Nanobody mutations against an Hpt domain-containing protein

The target is an Hpt domain-containing protein from Pararhodobacter zhoushanensis, possibly just one domain of it: MHNSNSTQTTWESPRDIPLVSPQDAVEAAIEELRPRYQIALGEYHKRLEGAFYALLRGAGSAEDLRDVVYIAHRIAGTAGNFGLDDLGQRAREVDEALGPIADAPKQALRHLGLVARLIAALSSTVNKKAS

The starting nanobody, numbered sequentially along its chain: DVQLVESGGGLVQPGGSLRLSCAASGRLSSTYVRGWFRQAPGKAREFVVAILIGSGGPDAVSLEGRFTISRDNAKNTVYLQINSLRPEDTAVYYCASLQFLDTSDLYTTEEYIYWGQGTLVTVSS

A model of the two together, with the target as the first chain:
Amino acid sequence: MHNSNSTQTTWESPRDIPLVSPQDAVEAAIEELRPRYQIALGEYHKRLEGAFYALLRGAGSAEDLRDVVYIAHRIAGTAGNFGLDDLGQRAREVDEALGPIADAPKQALRHLGLVARLIAALSSTVNKKAS
Amino acid sequence: DVQLVESGGGLVQPGGSLRLSCAASGRLSSTYVRGWFRQAPGKAREFVVAILIGSGGPDAVSLEGRFTISRDNAKNTVYLQINSLRPEDTAVYYCASLQFLDTSDLYTTEEYIYWGQGTLVTVSS
Repeated sequence: MHNSNSTQTTWESPRDIPLVSPQDAVEAAIEELRPRYQIALGEYHKRLEGAFYALLRGAGSAEDLRDVVYIAHRIAGTAGNFGLDDLGQRAREVDEALGPIADAPKQALRHLGLVARLIAALSSTVNKKAS
Repeated sequence: DVQLVESGGGLVQPGGSLRLSCAASGRLSSTYVRGWFRQAPGKAREFVVAILIGSGGPDAVSLEGRFTISRDNAKNTVYLQINSLRPEDTAVYYCASLQFLDTSDLYTTEEYIYWGQGTLVTVSS
């Protein structure tokens, strides 16, 4: 392996090929990103709570609802990479229910229970107090 | 199971204020929303406000100007502060909690399994 790089998969053929497998390299990259992801989840948690209460009290705007959908869509697409499958599922439920009505905050009111459940999953993930 | 006990209702004049309490006990680990409902004479029970239960988030949320919901996590108690009371606020006020994590509608009484006995608020001159 050391000298034979193998395949010419590597059109840039560095002499020192890593000894880790590609899957191990991906796992290492994910672990390096996890702290930043946790910070992003904390920010999403605060934004989702603000939008949730604005919508619940009838003062929510389409912008608040679009932010909920944006955050849900982002978590649904990313959480699985970090082993956060339950969080990803809660986000997917919100994205699917609210995405089609992102400009209709009155219609979104009947789905606020899904948003509350996503916020609960985020709180548990960000605070790490469960367990 | 979860037990909820409301208190703090009474007779007040218009313009007055009341603070209702809902003390929770029992198996609380799966609850993440506490709601207040009210039922005026001859009417259906209607949603007033809710608060998220959990380790994060604000301890108080002001809704629609006259209503503030808050929580004291150490006592497993939520509060409903009602200011500038009006005769149309006369009702039995109920505290309620969700049992199932899949609920999507916080406004419908059928989504709430655990209920307190209610506390009567009467606003009369």

All structures and outcomes here are computed rather than measured, so real binding may differ.

Step 1. Asp105, in the binder's CDR3 loop, grazes the target's Arg110 and Gly113. What does Asp105Asn do by removing its charge? Prediction: The modelled interaction is essentially unchanged, and the starting design remains the parent, the best design so far. Asn105 rests against Arg110 and forms a backbone-to-backbone hydrogen bond with it, while contacts fade elsewhere. The charge seems dispensable.

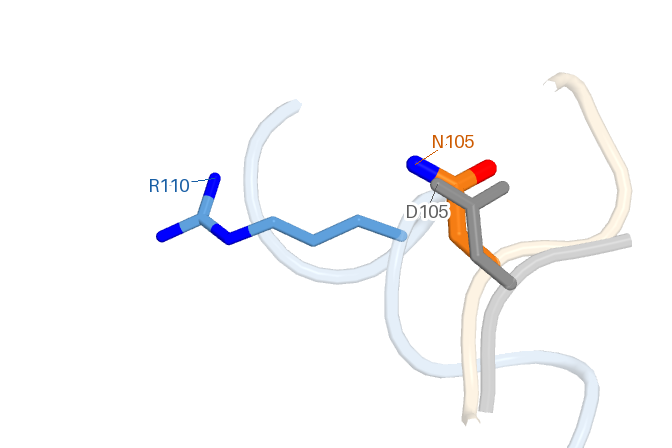
Asp105Asn beside Arg110, with the old side chain gray, the new one orange and target residues blue. Dashes in these pictures mark polar contacts in a single prediction; only those that persist from model to model count as bonds in the text.

Step 2. Val33 in CDR1 brushes the target's Ala116, Asp105 grazes its Arg110, and Leu106 in CDR3 lies against its Phe52, Leu112 and Gly113. How do Val33Ile, Asp105Pro and Leu106Gly fare together? Prediction: The variant is expected to be a far weaker binder, with no reliable placement on the target. Losing leucine's hydrophobic contact or constraining the loop with proline could be responsible, but no mutation is isolated.

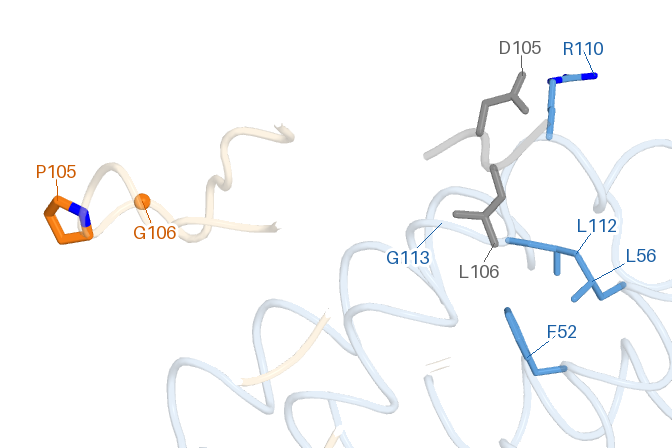
Leu106Gly and Asp105Pro on the parent's pose, near the target's Phe52, Arg110 and Leu112.

Step 3. The binder's Leu52, in CDR2, nestles among the target's Glu49, Phe52, Tyr53, Ala116 and Ile119, and its backbone hydrogen-bonds to Tyr53. What follows from Leu52Arg? Prediction: The modelled interaction gets much weaker, and no dependable complex emerges. A long, charged side chain probably fits this mostly hydrophobic patch poorly, despite the nearby glutamate.

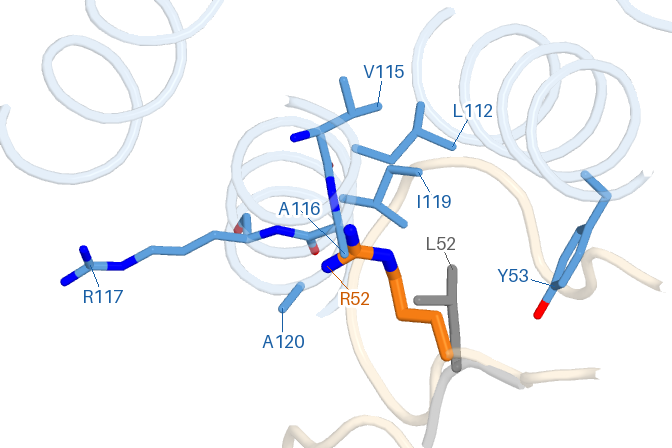
Leu52Arg on the parent's pose, near the target's Tyr53, Ala116 and Ile119.

Step 4. Leu106 covers the target's Phe52, Leu112 and Gly113. What happens with Leu106Gln, similar in size but polar? Prediction: It is predicted to impair binding severely, leaving the docking uncertain. An amide is costly to strip of water, and this nonpolar surface likely offers little in return.

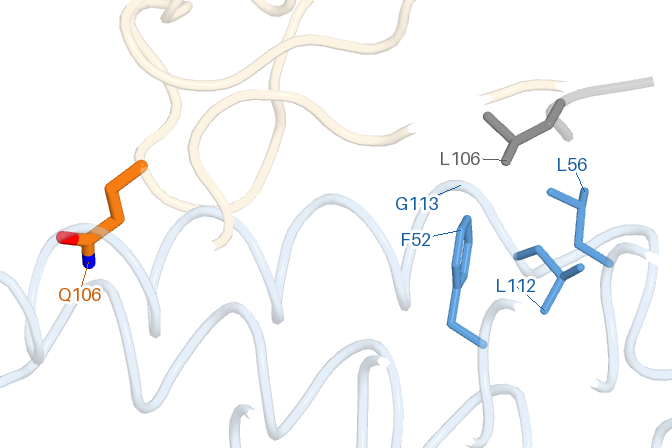
Leu106Gln on the parent's pose, near the target's Phe52, Leu112 and Gly113.

Step 5. Pro58 in CDR2 leans on the target's Tyr53. How does Pro58Lys affect the complex? Prediction: The modelled interaction gets stronger, and this variant becomes the parent. Lys58 lies against the target's Glu49 and hydrogen-bonds to it through the backbone, plausibly using the amide hydrogen that proline lacks. Nearby, the binder's Ser55 gains backbone hydrogen bonds to the target's Ser123 and Asn127, suggesting that the loop settles better.

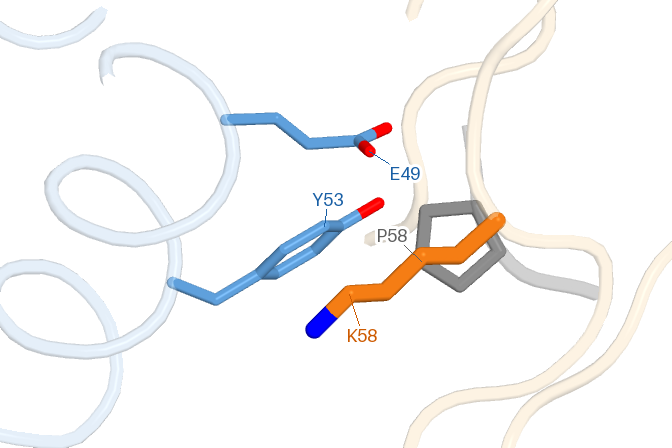
Pro58Lys with the target's Glu49 and Tyr53.

Step 6. Thr103 in CDR3 has no lasting contact with the target. What is the effect of Thr103Ala? Prediction: A much weaker binder is expected, with no trustworthy pose. The contacts do not explain this; threonine may help shape the loop.

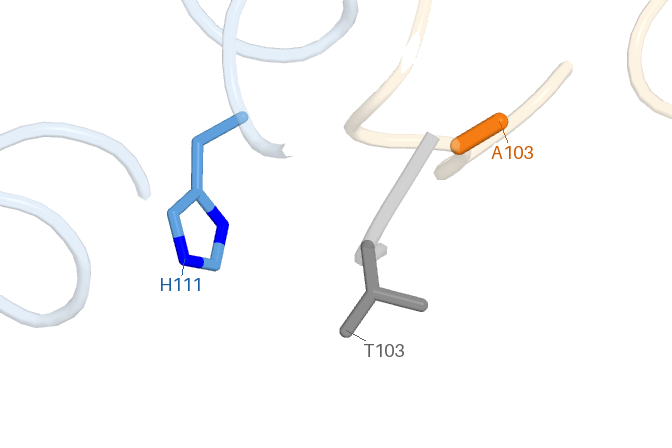
Thr103Ala on the parent's pose, near the target's His111.

Step 7. In the parent's CDR3, Phe100 rests on the target's Arg117, Asp105 shares a backbone hydrogen bond with its Arg110, and Leu106 touches its Phe52, Leu56, Leu112 and Gly113. What comes of Phe100Tyr, Asp105Leu and Leu106Asn? Prediction: Together they are predicted to impair binding greatly. The binder shifts, and although Tyr100 touches the target's Leu114 and Arg117, positions 105 and 106 lose their hold. Given step 4, the polar residue at 106 is a likely contributor.

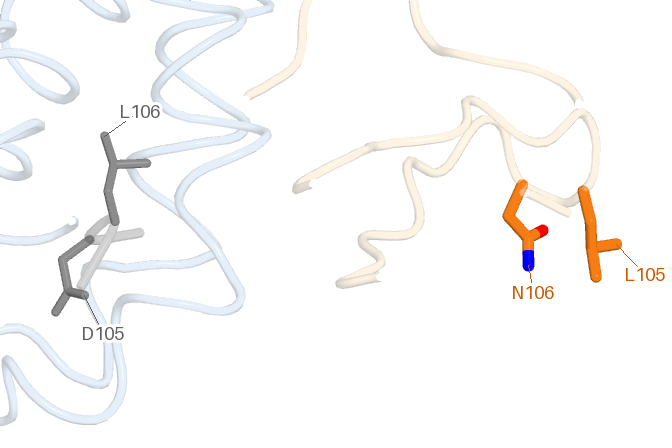
Leu106Asn and Asp105Leu, with the parent laid onto the new pose.

Step 8. Ser55 in CDR2 hydrogen-bonds through its backbone to the target's Ser123 and Asn127. What does Ser55Asp do? Prediction: The modelled interaction stays about level, so the parent is kept. Asp55 makes the same bonds, probably because they come from the main chain and another small polar residue can supply them.

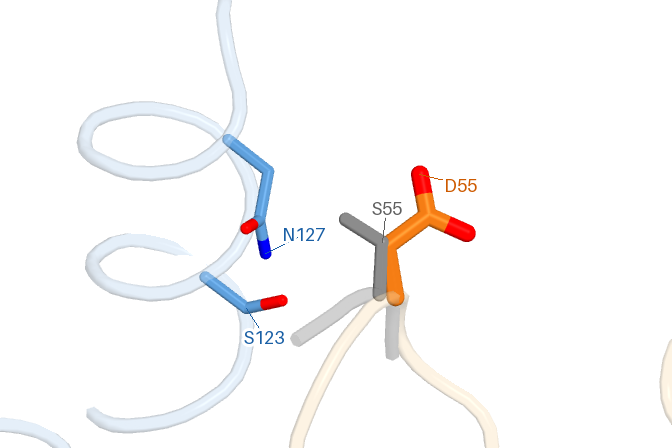
Ser55Asp with the target's Ser123 and Asn127.

Step 9. Asp105 sits against the target's Arg110, backbone bonded to backbone. What about Asp105Tyr on its own? Prediction: This variant is expected to be a far weaker binder and finds no convincing position. Since asparagine is tolerated, the ring's bulk or a changed loop shape is a likelier cause than the lost charge.

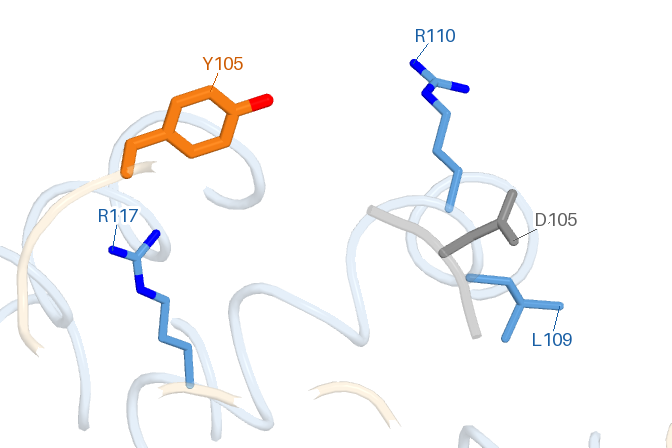
Asp105Tyr on the parent's pose, near the target's Leu109, Arg110 and Arg117.

Step 10. The binder's Leu52 fills the patch around the target's Phe52 and Ile119, Thr103 makes no stable contact, and Asp105 meets the target's Arg110. How do Leu52Thr, Thr103Ile and Asp105Val, all beta-branched replacements, perform? Prediction: The modelled interaction gets far weaker, with no settled arrangement. Each position has already proved sensitive, so any of the three could be responsible.

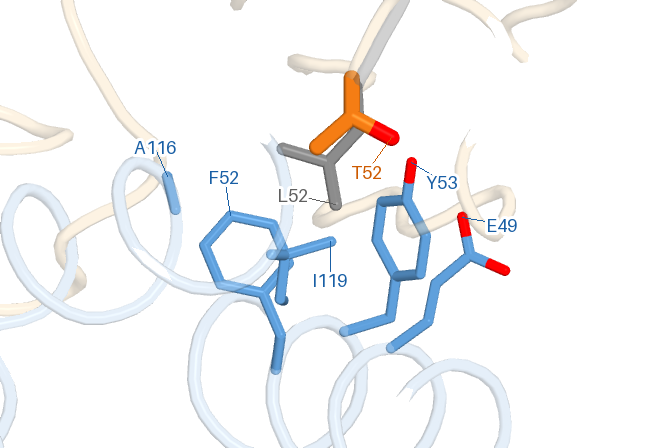
Leu52Thr on the parent's pose, near the target's Phe52, Tyr53 and Ile119.

Step 11. The binder's Leu52 contacts the target's Phe52, Tyr53, Ala116 and Ile119. What results from Leu52Met, which keeps it hydrophobic? Prediction: Even this conservative mutation is predicted to impair binding sharply, and the pose becomes unreliable. The patch seems to need leucine's compact, branched shape as well as its greasiness.

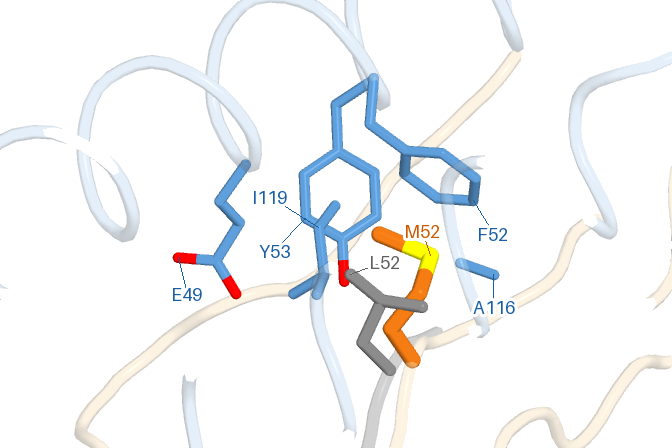
Leu52Met on the parent's pose, near the target's Phe52, Tyr53 and Ile119.

Step 12. The binder's Ile51 skims the target's Tyr53, beside Leu52 in its hydrophobic patch. Tyr107 in CDR3 touches the target's Leu56 and Leu109 and hydrogen-bonds to the Leu56 backbone. What do Ile51Trp, Leu52Trp and Tyr107Trp bring? Prediction: The result is expected to be a much weaker binder, without a credible docking. Three large rings may crowd the interface, and the tyrosine hydroxyl is gone, but these effects cannot be separated.

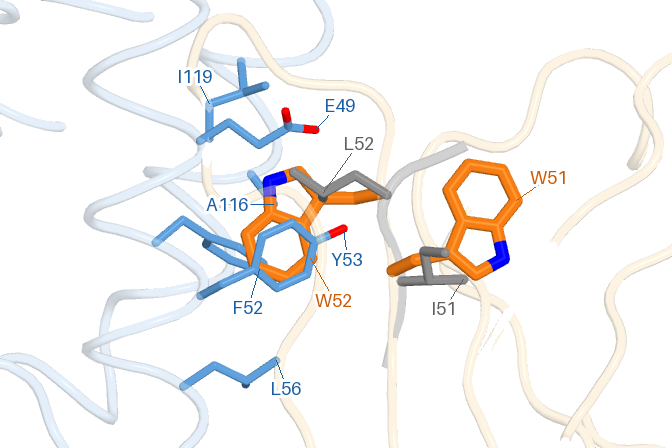
Leu52Trp and Ile51Trp on the parent's pose, near the target's Phe52, Tyr53 and Leu56.

Step 13. The binder's Leu52 both touches and hydrogen-bonds to the target's Tyr53. In CDR3, Leu101 grazes the target's Leu114, and Asp102 lies near its like-charged Glu93. Where do Leu52Pro, Leu101Phe and Asp102Leu lead? Prediction: The modelled interaction gets weaker. Pro52 keeps the target's Phe52, Ala116 and Ile119 but loses Tyr53, while Phe101 and Leu102 make little or no contact. Ser55 trades its partners for the target's Ser124. A displaced CDR2 may outweigh any relief of charge repulsion.

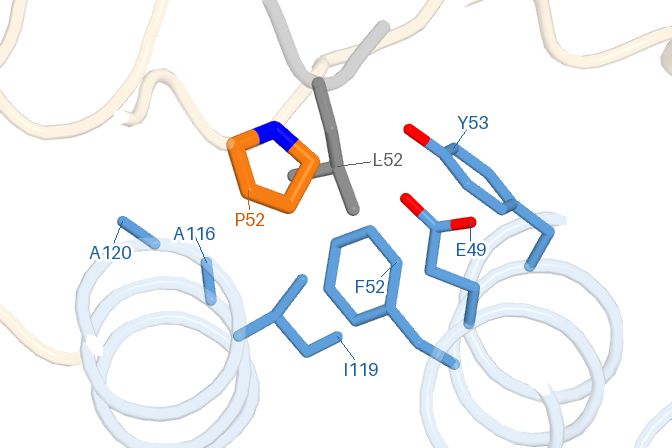
Leu52Pro with the target's Phe52, Tyr53, Ala116 and Ile119.

Step 14. The parent still has Leu52 against the target's Phe52, Tyr53, Ala116 and Ile119. How does Leu52His compare? Prediction: It is predicted to impair binding heavily, yielding no well-defined complex. A flat, polar ring probably matches neither the shape nor the chemistry of the site.

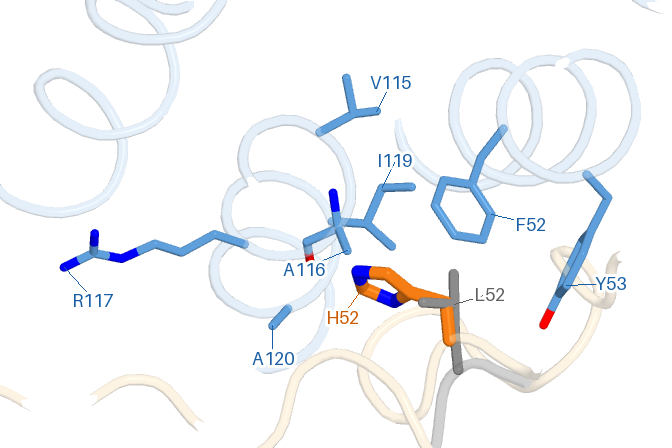
Leu52His on the parent's pose, near the target's Phe52, Tyr53 and Ile119.

Step 15. Phe100 lies on the target's Arg117, Leu101 brushes its Leu114, and Asp102 is close to its Glu93. What is the combined effect of Phe100Ile, Leu101Asp and Asp102Lys? Prediction: The variant is expected to be a stronger binder and becomes the parent. The backbones of Ile100 and Lys102 both hydrogen-bond to Arg117, which Asp101 only grazes. These bonds and the removal of a negative charge near Glu93 may both help, though no single mutation can be credited.

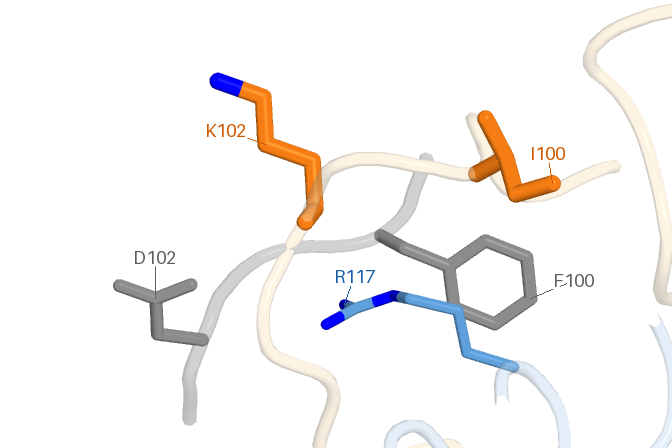
Asp102Lys and Phe100Ile near the target's Arg117, with the previous parent laid onto the new pose.

Step 16. Gly54 in CDR2 just reaches the target's Ser123. In CDR3, Ser104 shares a backbone hydrogen bond with the target's Gly113, and Asp105 rests on its Arg110. What happens with Gly54Tyr, Ser104Asp and Asp105Asn? Prediction: The modelled interaction gets weaker. Yet there are new hydrogen bonds, from Tyr54 to the target's Glu49, Asp104 to its His111 and Asn105 to its Arg110 backbone. The contacts do not account for the decline.

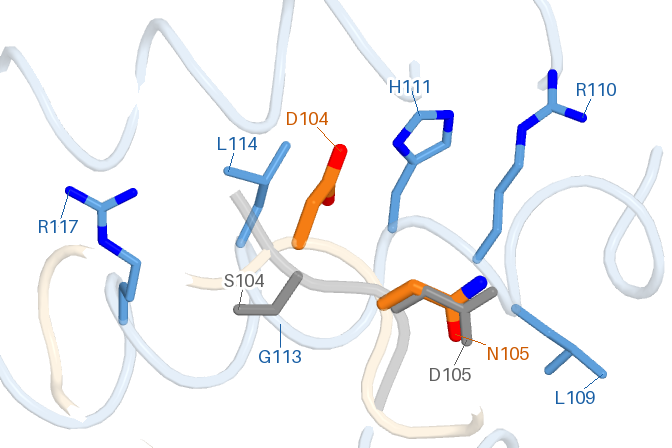
Ser104Asp and Asp105Asn with the target's Arg110, His111 and Gly113.

Step 17. Gly54 has only its faint contact with the target's Ser123. What does Gly54Tyr do alone? Prediction: It is predicted to impair binding, although Tyr54 hydrogen-bonds to the target's Glu49 and lies against Ile119, Ala120 and Ser123. The loop may need glycine's backbone freedom, and this mutation could explain the loss in step 16.

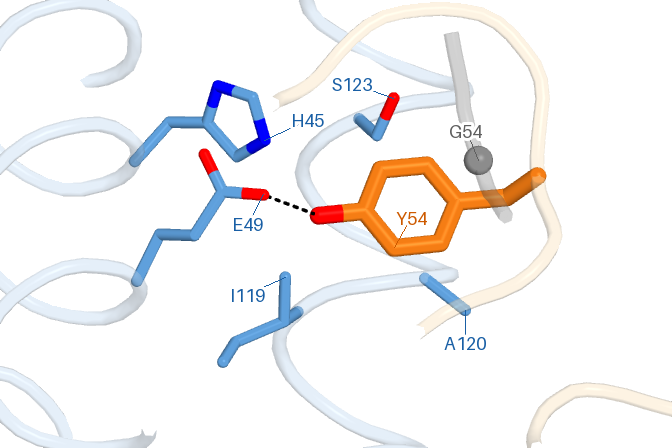
Gly54Tyr with the target's Glu49, Ile119, Ala120 and Ser123.

Step 18. Ser29 in CDR1 has no regular partner, and Ser55 hydrogen-bonds to the target's Ser123 and Asn127. Tyr107 bonds to the target's Leu56 backbone and touches Leu56, Leu109 and Leu112. How do Ser29Phe, Ser55Gly and Tyr107Val fare? Prediction: A weaker binder is expected, and the parent stays. Phe29 finds no partner, Gly55 bonds instead to the target's His45, and Val107 scarcely reaches Leu56. Losses at either 55 or 107 could be the cause.

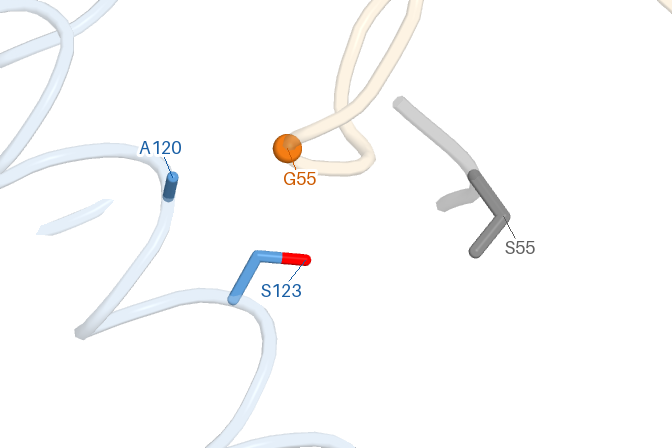
Ser55Gly near the target's Ala120 and Ser123, with the parent laid onto the new pose.

The best design comes from step 15, carries Pro58Lys, Phe100Ile, Leu101Asp and Asp102Lys, and is predicted to bind far more strongly than the start: DVQLVESGGGLVQPGGSLRLSCAASGRLSSTYVRGWFRQAPGKAREFVVAILIGSGGKDAVSLEGRFTISRDNAKNTVYLQINSLRPEDTAVYYCASLQIDKTSDLYTTEEYIYWGQGTLVTVSS

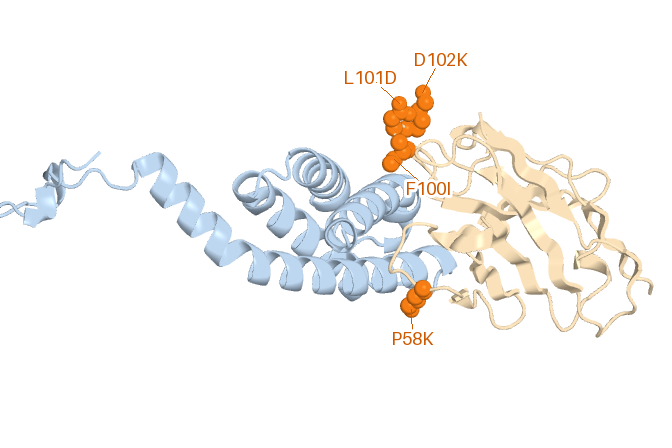
The final complex, target pale blue and binder pale orange, with side chains that differ from the start as orange spheres.

Against this helical surface, the predictions favor two closely fitted leucines: the binder's Leu52 on the target's Phe52, Tyr53, Ala116 and Ile119, and Leu106 on its Phe52, Leu112 and Gly113. Tyr107 extends this hydrophobic contact and bonds to the target's Leu56 backbone. The binder's Tyr32 covers the target's Ala116, Arg117 and Ala120, while framework residues Phe47, Val61 and Leu63 meet its Leu56, Tyr53 and Arg57.

Around this core, the predictions favor backbone hydrogen bonds: from Lys58 to the target's Glu49, from serine or aspartate at 55 to its Ser123 and Asn127, from Ser104 to its Gly113, and from Ile100 and Lys102, introduced along with Asp101, to its Arg117. They also favor keeping the binder's Gly54 and Thr103, with aspartate or asparagine at 105. They argue against replacing Leu52, even with methionine, against a polar residue at 106, and against tyrosine at 54 or 105.